# Mutating a minibinder against ribosomal protein bS20

The target is small ribosomal subunit protein bS20 from Alphaproteobacteria.

Target sequence: MANHSATEKSIRKTATRTQHRRSLMSAVKTSVRQFQESLASGNKEKLEKTHKNMQSQLMKAAKKNLMHKNTVSRKIARLTKKLKSSV

Starting binder: SEEEELDEEMERLVEEFIDAMQDPDSTIEEIIEILERIKRVLEAMEEPEFVRVIEQGITFLRRTDDPEARRLVYSLLAILLILFLIARWLRRNQ

The predicted pose of the binder on its target:
Amino acid sequence: MANHSATEKSIRKTATRTQHRRSLMSAVKTSVRQFQESLASGNKEKLEKTHKNMQSQLMKAAKKNLMHKNTVSRKIARLTKKLKSSV
Amino acid sequence: SEEEELDEEMERLVEEFIDAMQDPDSTIEEIIEILERIKRVLEAMEEPEFVRVIEQGITFLRRTDDPEARRLVYSLLAILLILFLIARWLRRNQ
Repeated sequence: MANHSATEKSIRKTATRTQHRRSLMSAVKTSVRQFQESLASGNKEKLEKTHKNMQSQLMKAAKKNLMHKNTVSRKIARLTKKLKSSV
Repeated sequence: SEEEELDEEMERLVEEFIDAMQDPDSTIEEIIEILERIKRVLEAMEEPEFVRVIEQGITFLRRTDDPEARRLVYSLLAILLILFLIARWLRRNQ
């Protein structure tokens, strides 16, 4: 039980960030595939469903991206708001 | 660095695209031109998967006269480009 909590916290933080990156990359790959399938179908209803799903993915990714006060993170948040996405 | 310049250019173009897609005075030709510039930056970044995505979007937009289908595709492309920016930022460990 007597461990260095700072070191253990650092290890957990690194693992959490790694998992977020993997989750985002998986979401990006899935979003690309859904987009391509929707275009190939030519079906407006499928485009609308894919749009709703991808808006949800964007909102999740953007919220995690705002964990730190970073110039790039703020710019991404601004671009996301500009789209006026509703979730 | 060259990577930083490419990232800054991509961010600027994505904003320009989003502004154009929301401007009622923008023509489809103007919007496609912005997407073509985005494609060229993605080529310089060596991102062939996203180059393909932009090409497929442009092809659909040229073939489709339905305004609502076009608006959906604009929004989908914008979402994909923002997701791309987030993923690239995370990879640069910023």

All structures and binding effects here are computational predictions, not experimental measurements.

## A87L

Binder Ala87 only grazes target Leu24, Met25 and Val28. Would A87L make a stronger or weaker candidate than its parent, the best design so far?

Prediction: Neither; it seems equivalent, so the parent stays. Leucine packs against target Leu24 and Met25, but binder Leu90 loses Leu24, perhaps cancelling the gain.

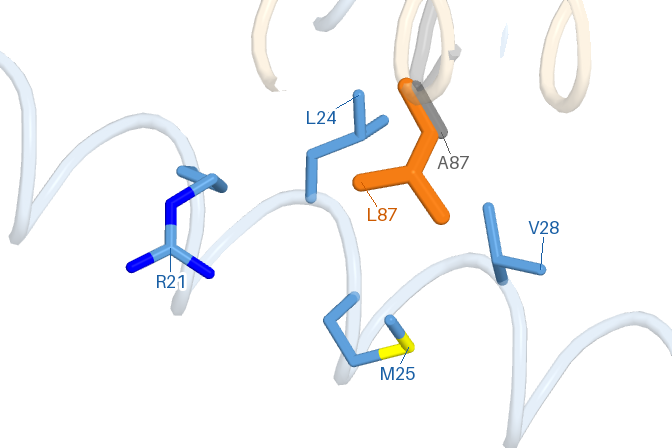
A87L beside target Leu24, Met25 and Val28, with the old side chain gray, the new one orange and target residues blue. Only one of the repeated predictions is pictured each time, with dashes for its possible hydrogen bonds; the text follows the consensus of the predictions, so the two can differ.

## L76W

Binder Leu76 rests against target Phe35, Thr50, His51 and Met54. Does L76W help, hurt or make no difference?

Prediction: No real difference. Tryptophan keeps those partners, reaches target Val32 and hydrogen-bonds to Ser31. Binder Leu80 loses both Ser31 and Val32, so the large ring may simply take over a neighbor's role.

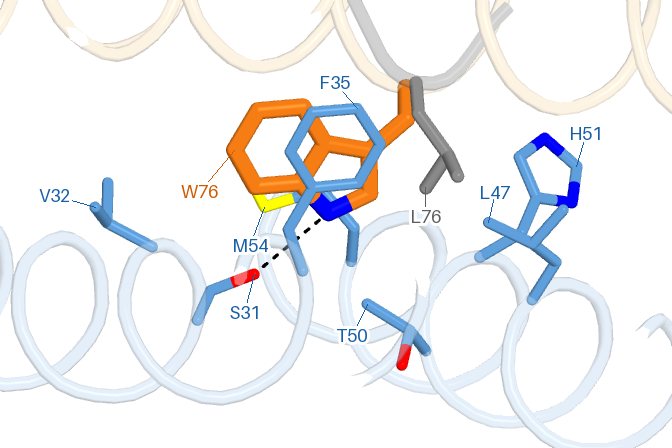
L76W with target Ser31, Val32, Phe35 and Met54.

## I18H

Binder Ile18 lies against target Leu79 and Lys82. Is binding tighter or looser after I18H?

Prediction: Neither, really. Histidine trades target Lys82 for Leu83, and binder Glu15 loses its salt bridge to Lys82. The position appears to tolerate a more polar side chain.

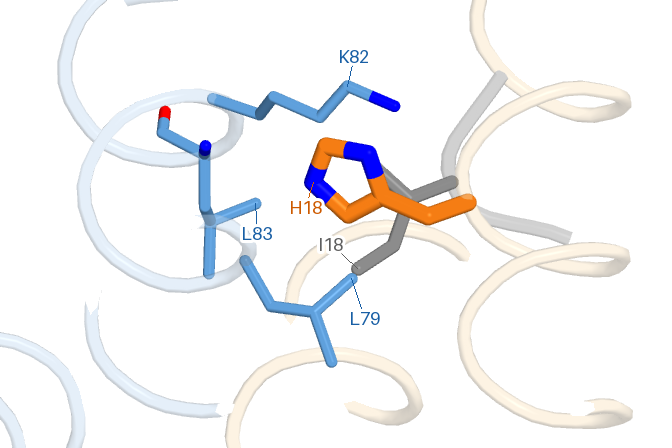
I18H with target Leu79, Lys82 and Leu83.

## F60Y

Binder Phe60 contacts target Leu39 and Leu47. Which binds more strongly, F60Y or the parent?

Prediction: They look equivalent. Tyrosine's ring covers the same leucines, and its hydroxyl finds no hydrogen-bond partner on the target.

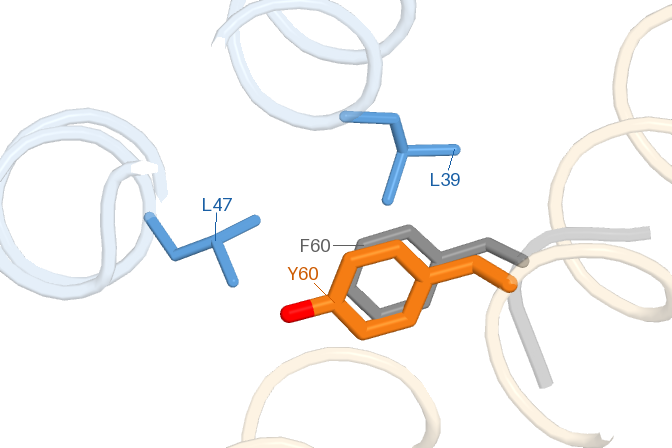
F60Y with target Leu39 and Leu47.

## R52E

Binder Arg52 just brushes target Gln36. Is R52E likely to reinforce the interaction?

Prediction: No, it is likely left as is. Glutamate is equally peripheral, which probably explains why reversing the charge matters so little.

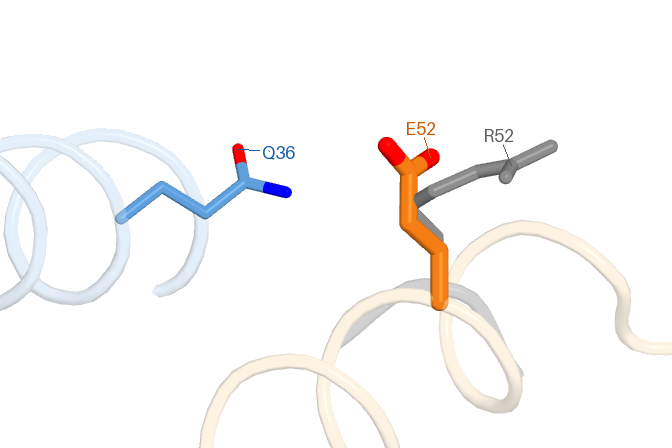
R52E near target Gln36.

## L77I

Binder Leu77 sits against target Phe35. Is L77I expected to increase affinity?

Prediction: No change is expected. Isoleucine, similar in size and hydrophobicity, preserves the contact with Phe35.

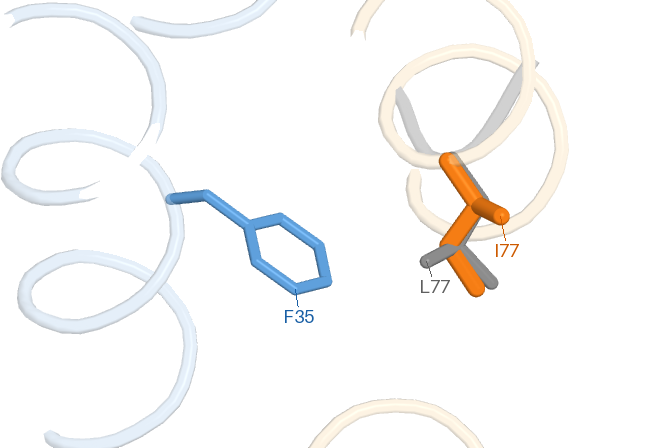
L77I with target Phe35.

## L83V

Binder Leu83 packs against target Leu58. Would L83V make a stronger or weaker candidate?

Prediction: Weaker, it seems, so the mutation is dropped. Valine keeps target Leu58 and adds Val28, so the contacts do not explain the decline. The shorter side chain may fill the space less well in this parent.

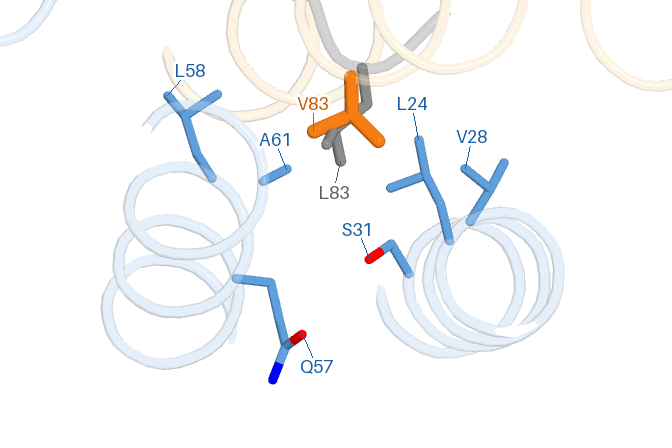
L83V with target Val28 and Leu58.

## W89F

Binder Trp89, in helix 4, touches target Asn70 and Val72. Does W89F help, hurt or make no difference?

Prediction: It helps, and this candidate becomes the parent. Phenylalanine keeps both partners and adds target His68, Ser73 and Ile76. The smaller side chain probably settles more easily against this loop and the adjoining helix.

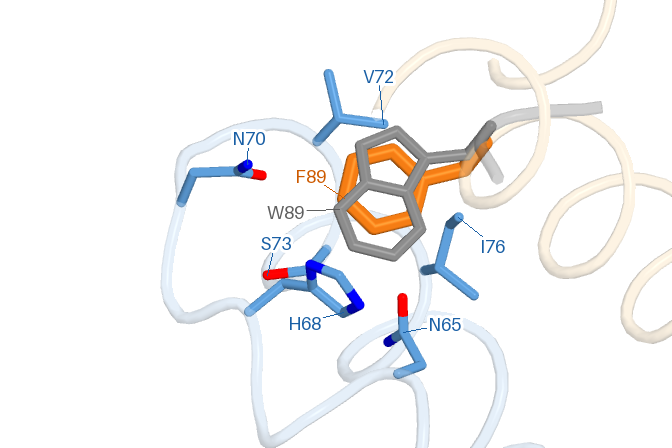
W89F with target His68, Asn70, Val72, Ser73 and Ile76.

## Q56Y

Binder Gln56 packs against and hydrogen-bonds to target Gln36. Is binding tighter or looser after Q56Y?

Prediction: Neither, and the W89F parent stays. Tyrosine keeps the packing but loses the hydrogen bond, which is perhaps worth little or offset by small packing gains elsewhere.

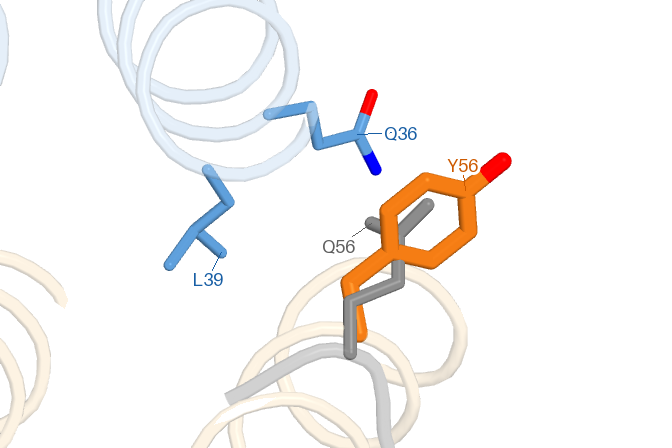
Q56Y with target Gln36 and Leu39.

## E11I

Binder Glu11, in helix 1, forms a salt bridge with target Lys75 in the starting design, but in the current parent it only skims Val72, Lys75 and Leu79. Which binds more strongly, E11I or the parent?

Prediction: The candidate appears stronger and becomes the parent, carrying W89F too. Isoleucine packs against target Lys75, while binder Glu8 forms a salt bridge with it. This arrangement plausibly serves both the lysine's hydrocarbon stem and its charged tip.

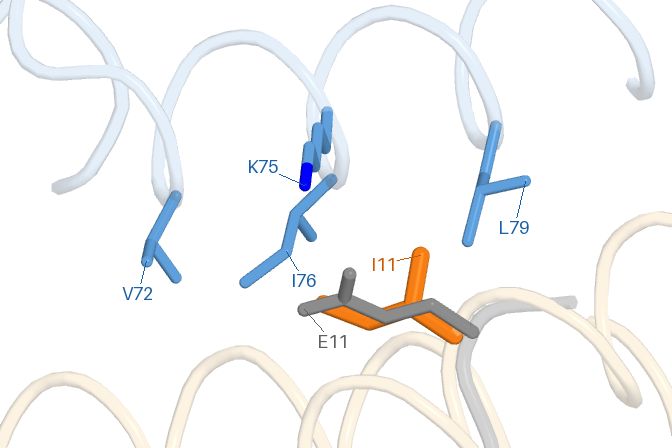
E11I with target Val72, Lys75, Ile76 and Leu79.

## F84Y

Binder Phe84 leans on target Met25. Is F84Y likely to reinforce the interaction?

Prediction: No, it likely stays the same. Tyrosine offers Met25 a similar aromatic face, and the hydroxyl adds no evident interaction.

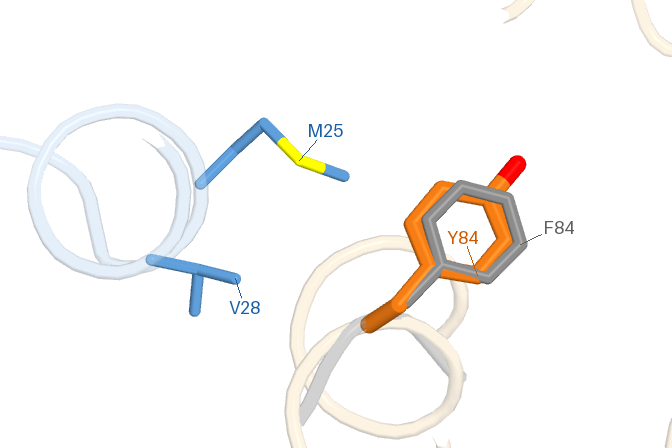
F84Y with target Met25 and Val28.

## L83V with E11I and W89F

In this parent, binder Leu83 touches target Val28, Gln57 and Leu58. Is L83V expected to increase affinity here?

Prediction: No change is expected, so leucine stays. Valine holds those partners and adds target Ala61. Its earlier cost may depend on the surrounding design, but it improves neither parent.

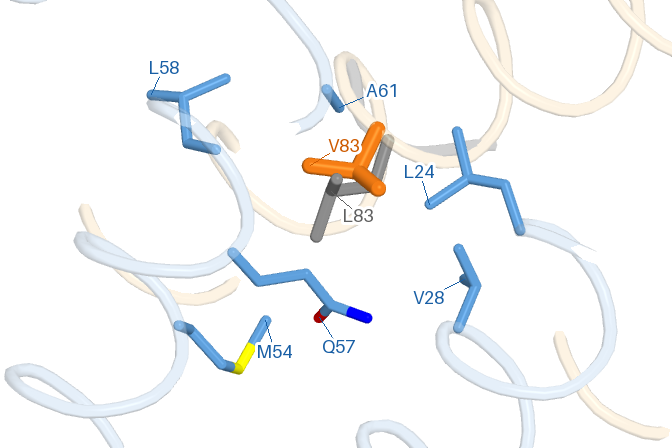
L83V with target Val28, Gln57, Leu58 and Ala61.

## A78E

Binder Ala78 sits against target Leu83. Would A78E make a stronger or weaker candidate?

Prediction: Weaker, it seems, and it is not kept. Glutamate still touches target Leu83, but binder Met21 loses that contact, and binder Glu49 loses its salt bridge to target Lys29. A larger, charged side chain probably suits this hydrophobic spot poorly.

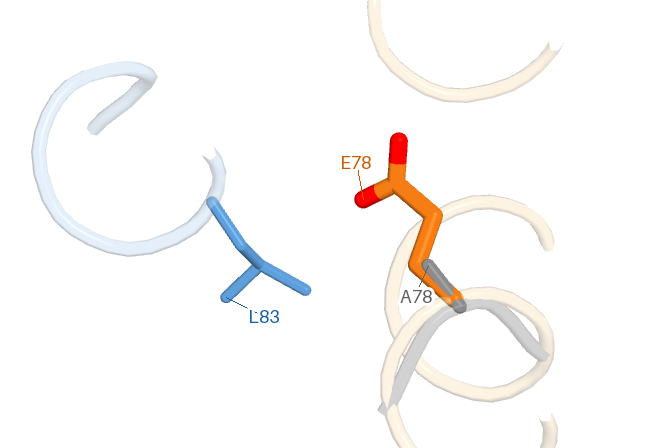
A78E with target Leu83.

## F89Y

Binder Phe89 now contacts target Asn70, Val72, Ser73 and Ile76. Does F89Y help, hurt or make no difference?

Prediction: It is neutral, so phenylalanine stays. Tyrosine retains those partners, touches target His68 and hydrogen-bonds to Asn70. The new bond may only repay the cost of drawing polar groups away from water.

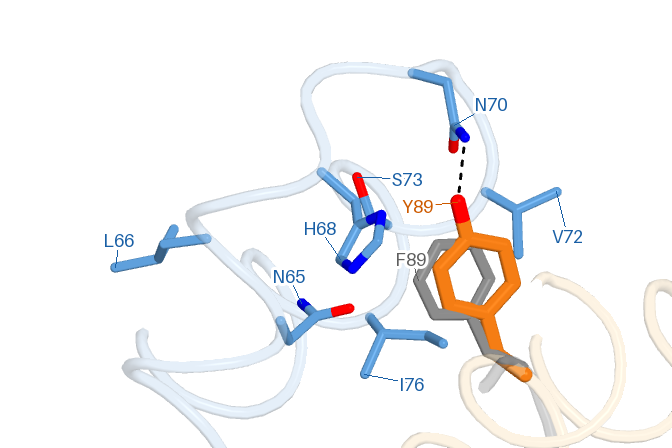
F89Y with target His68, Asn70, Val72 and Ile76.

## R52E with E11I and W89F

Binder Arg52 still makes only glancing contact with target Gln36. Is binding tighter or looser after R52E in this parent?

Prediction: Neither, really. Glutamate again stays at the margin. Elsewhere, binder Asp66 loses its salt bridge to target Lys44 without apparent cost.

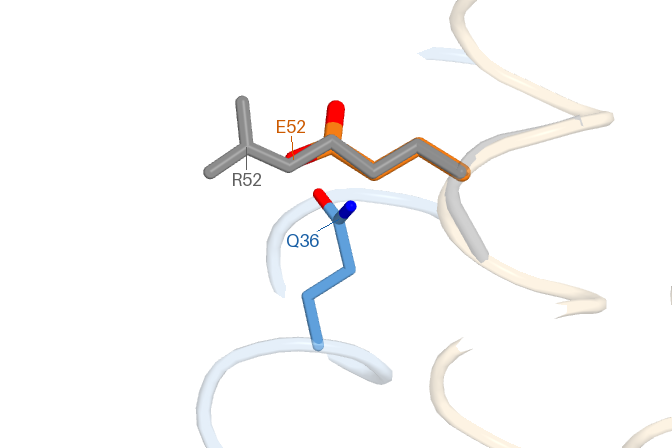
R52E beside target Gln36.

## F89I

Binder Phe89 remains against target Asn70, Val72, Ser73 and Ile76. Which binds more strongly, F89I or the parent?

Prediction: They look equivalent, and the parent stays. Isoleucine keeps only the hydrophobic partners, target Val72 and Ile76. This suggests that covering them with something smaller than tryptophan matters more than having a ring.

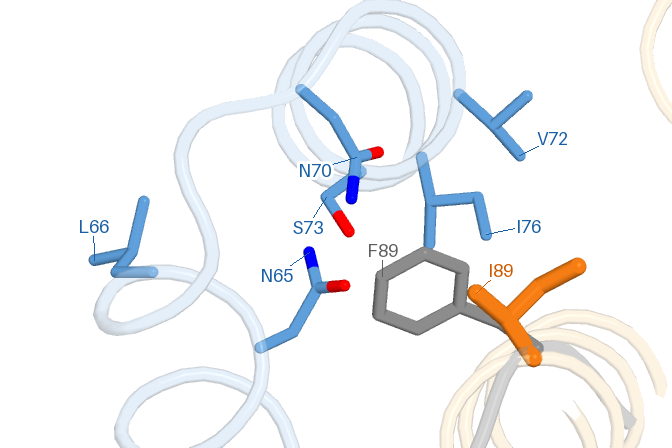
F89I with target Asn70, Val72, Ser73 and Ile76.

## The best design

The best design carries E11I and W89F. It is predicted to bind better than the starting binder, and its interface is modelled with confidence.

Final sequence: SEEEELDEEMIRLVEEFIDAMQDPDSTIEEIIEILERIKRVLEAMEEPEFVRVIEQGITFLRRTDDPEARRLVYSLLAILLILFLIARFLRRNQ

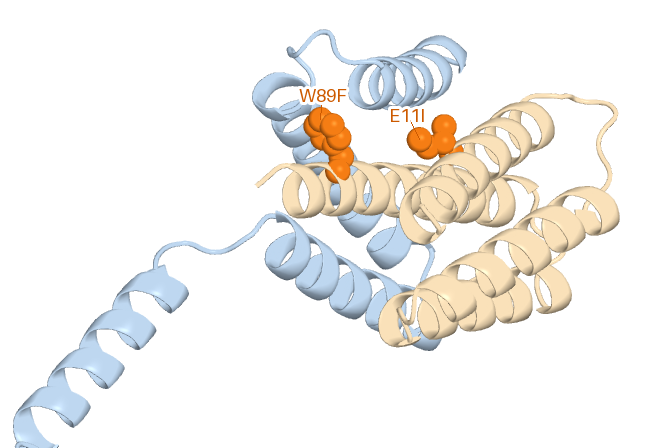
The whole final complex, with the target pale blue, the binder pale orange and the mutated side chains as orange spheres.

## What this target wants

The predictions favor a hydrophobic core built on binder helix 4. Binder Leu76, Ile79, Leu80, Ile82, Leu83 and Ile86 cover a target surface that includes Leu24, Val28, Phe35, Met54, Leu58, Ile76 and Leu79. From helix 3, binder Phe50, Val53 and Phe60 extend this packing over target Val32, Phe35, Leu39 and Leu47. Around the core, acidic binder residues 8, 15, 19, 49, 66 and 68 pair with target Lys75, Arg78, Lys82, Lys29 and Lys44. Many of these binder positions are untested, so their roles rest on the modelled structure.

The predicted gains come at binder positions 11 and 89. Position 11 favors isoleucine over glutamate against target Lys75, with binder Glu8 supplying the charge. Position 89 favors a side chain smaller than tryptophan against target Val72 and Ile76, and phenylalanine, tyrosine and isoleucine serve about equally.

The predictions argue against glutamate at binder position 78 and, less consistently, valine at 83. They show no benefit from extra bulk at 76 or 87, added hydroxyls at 60, 84 or 89, or charge reversal at 52.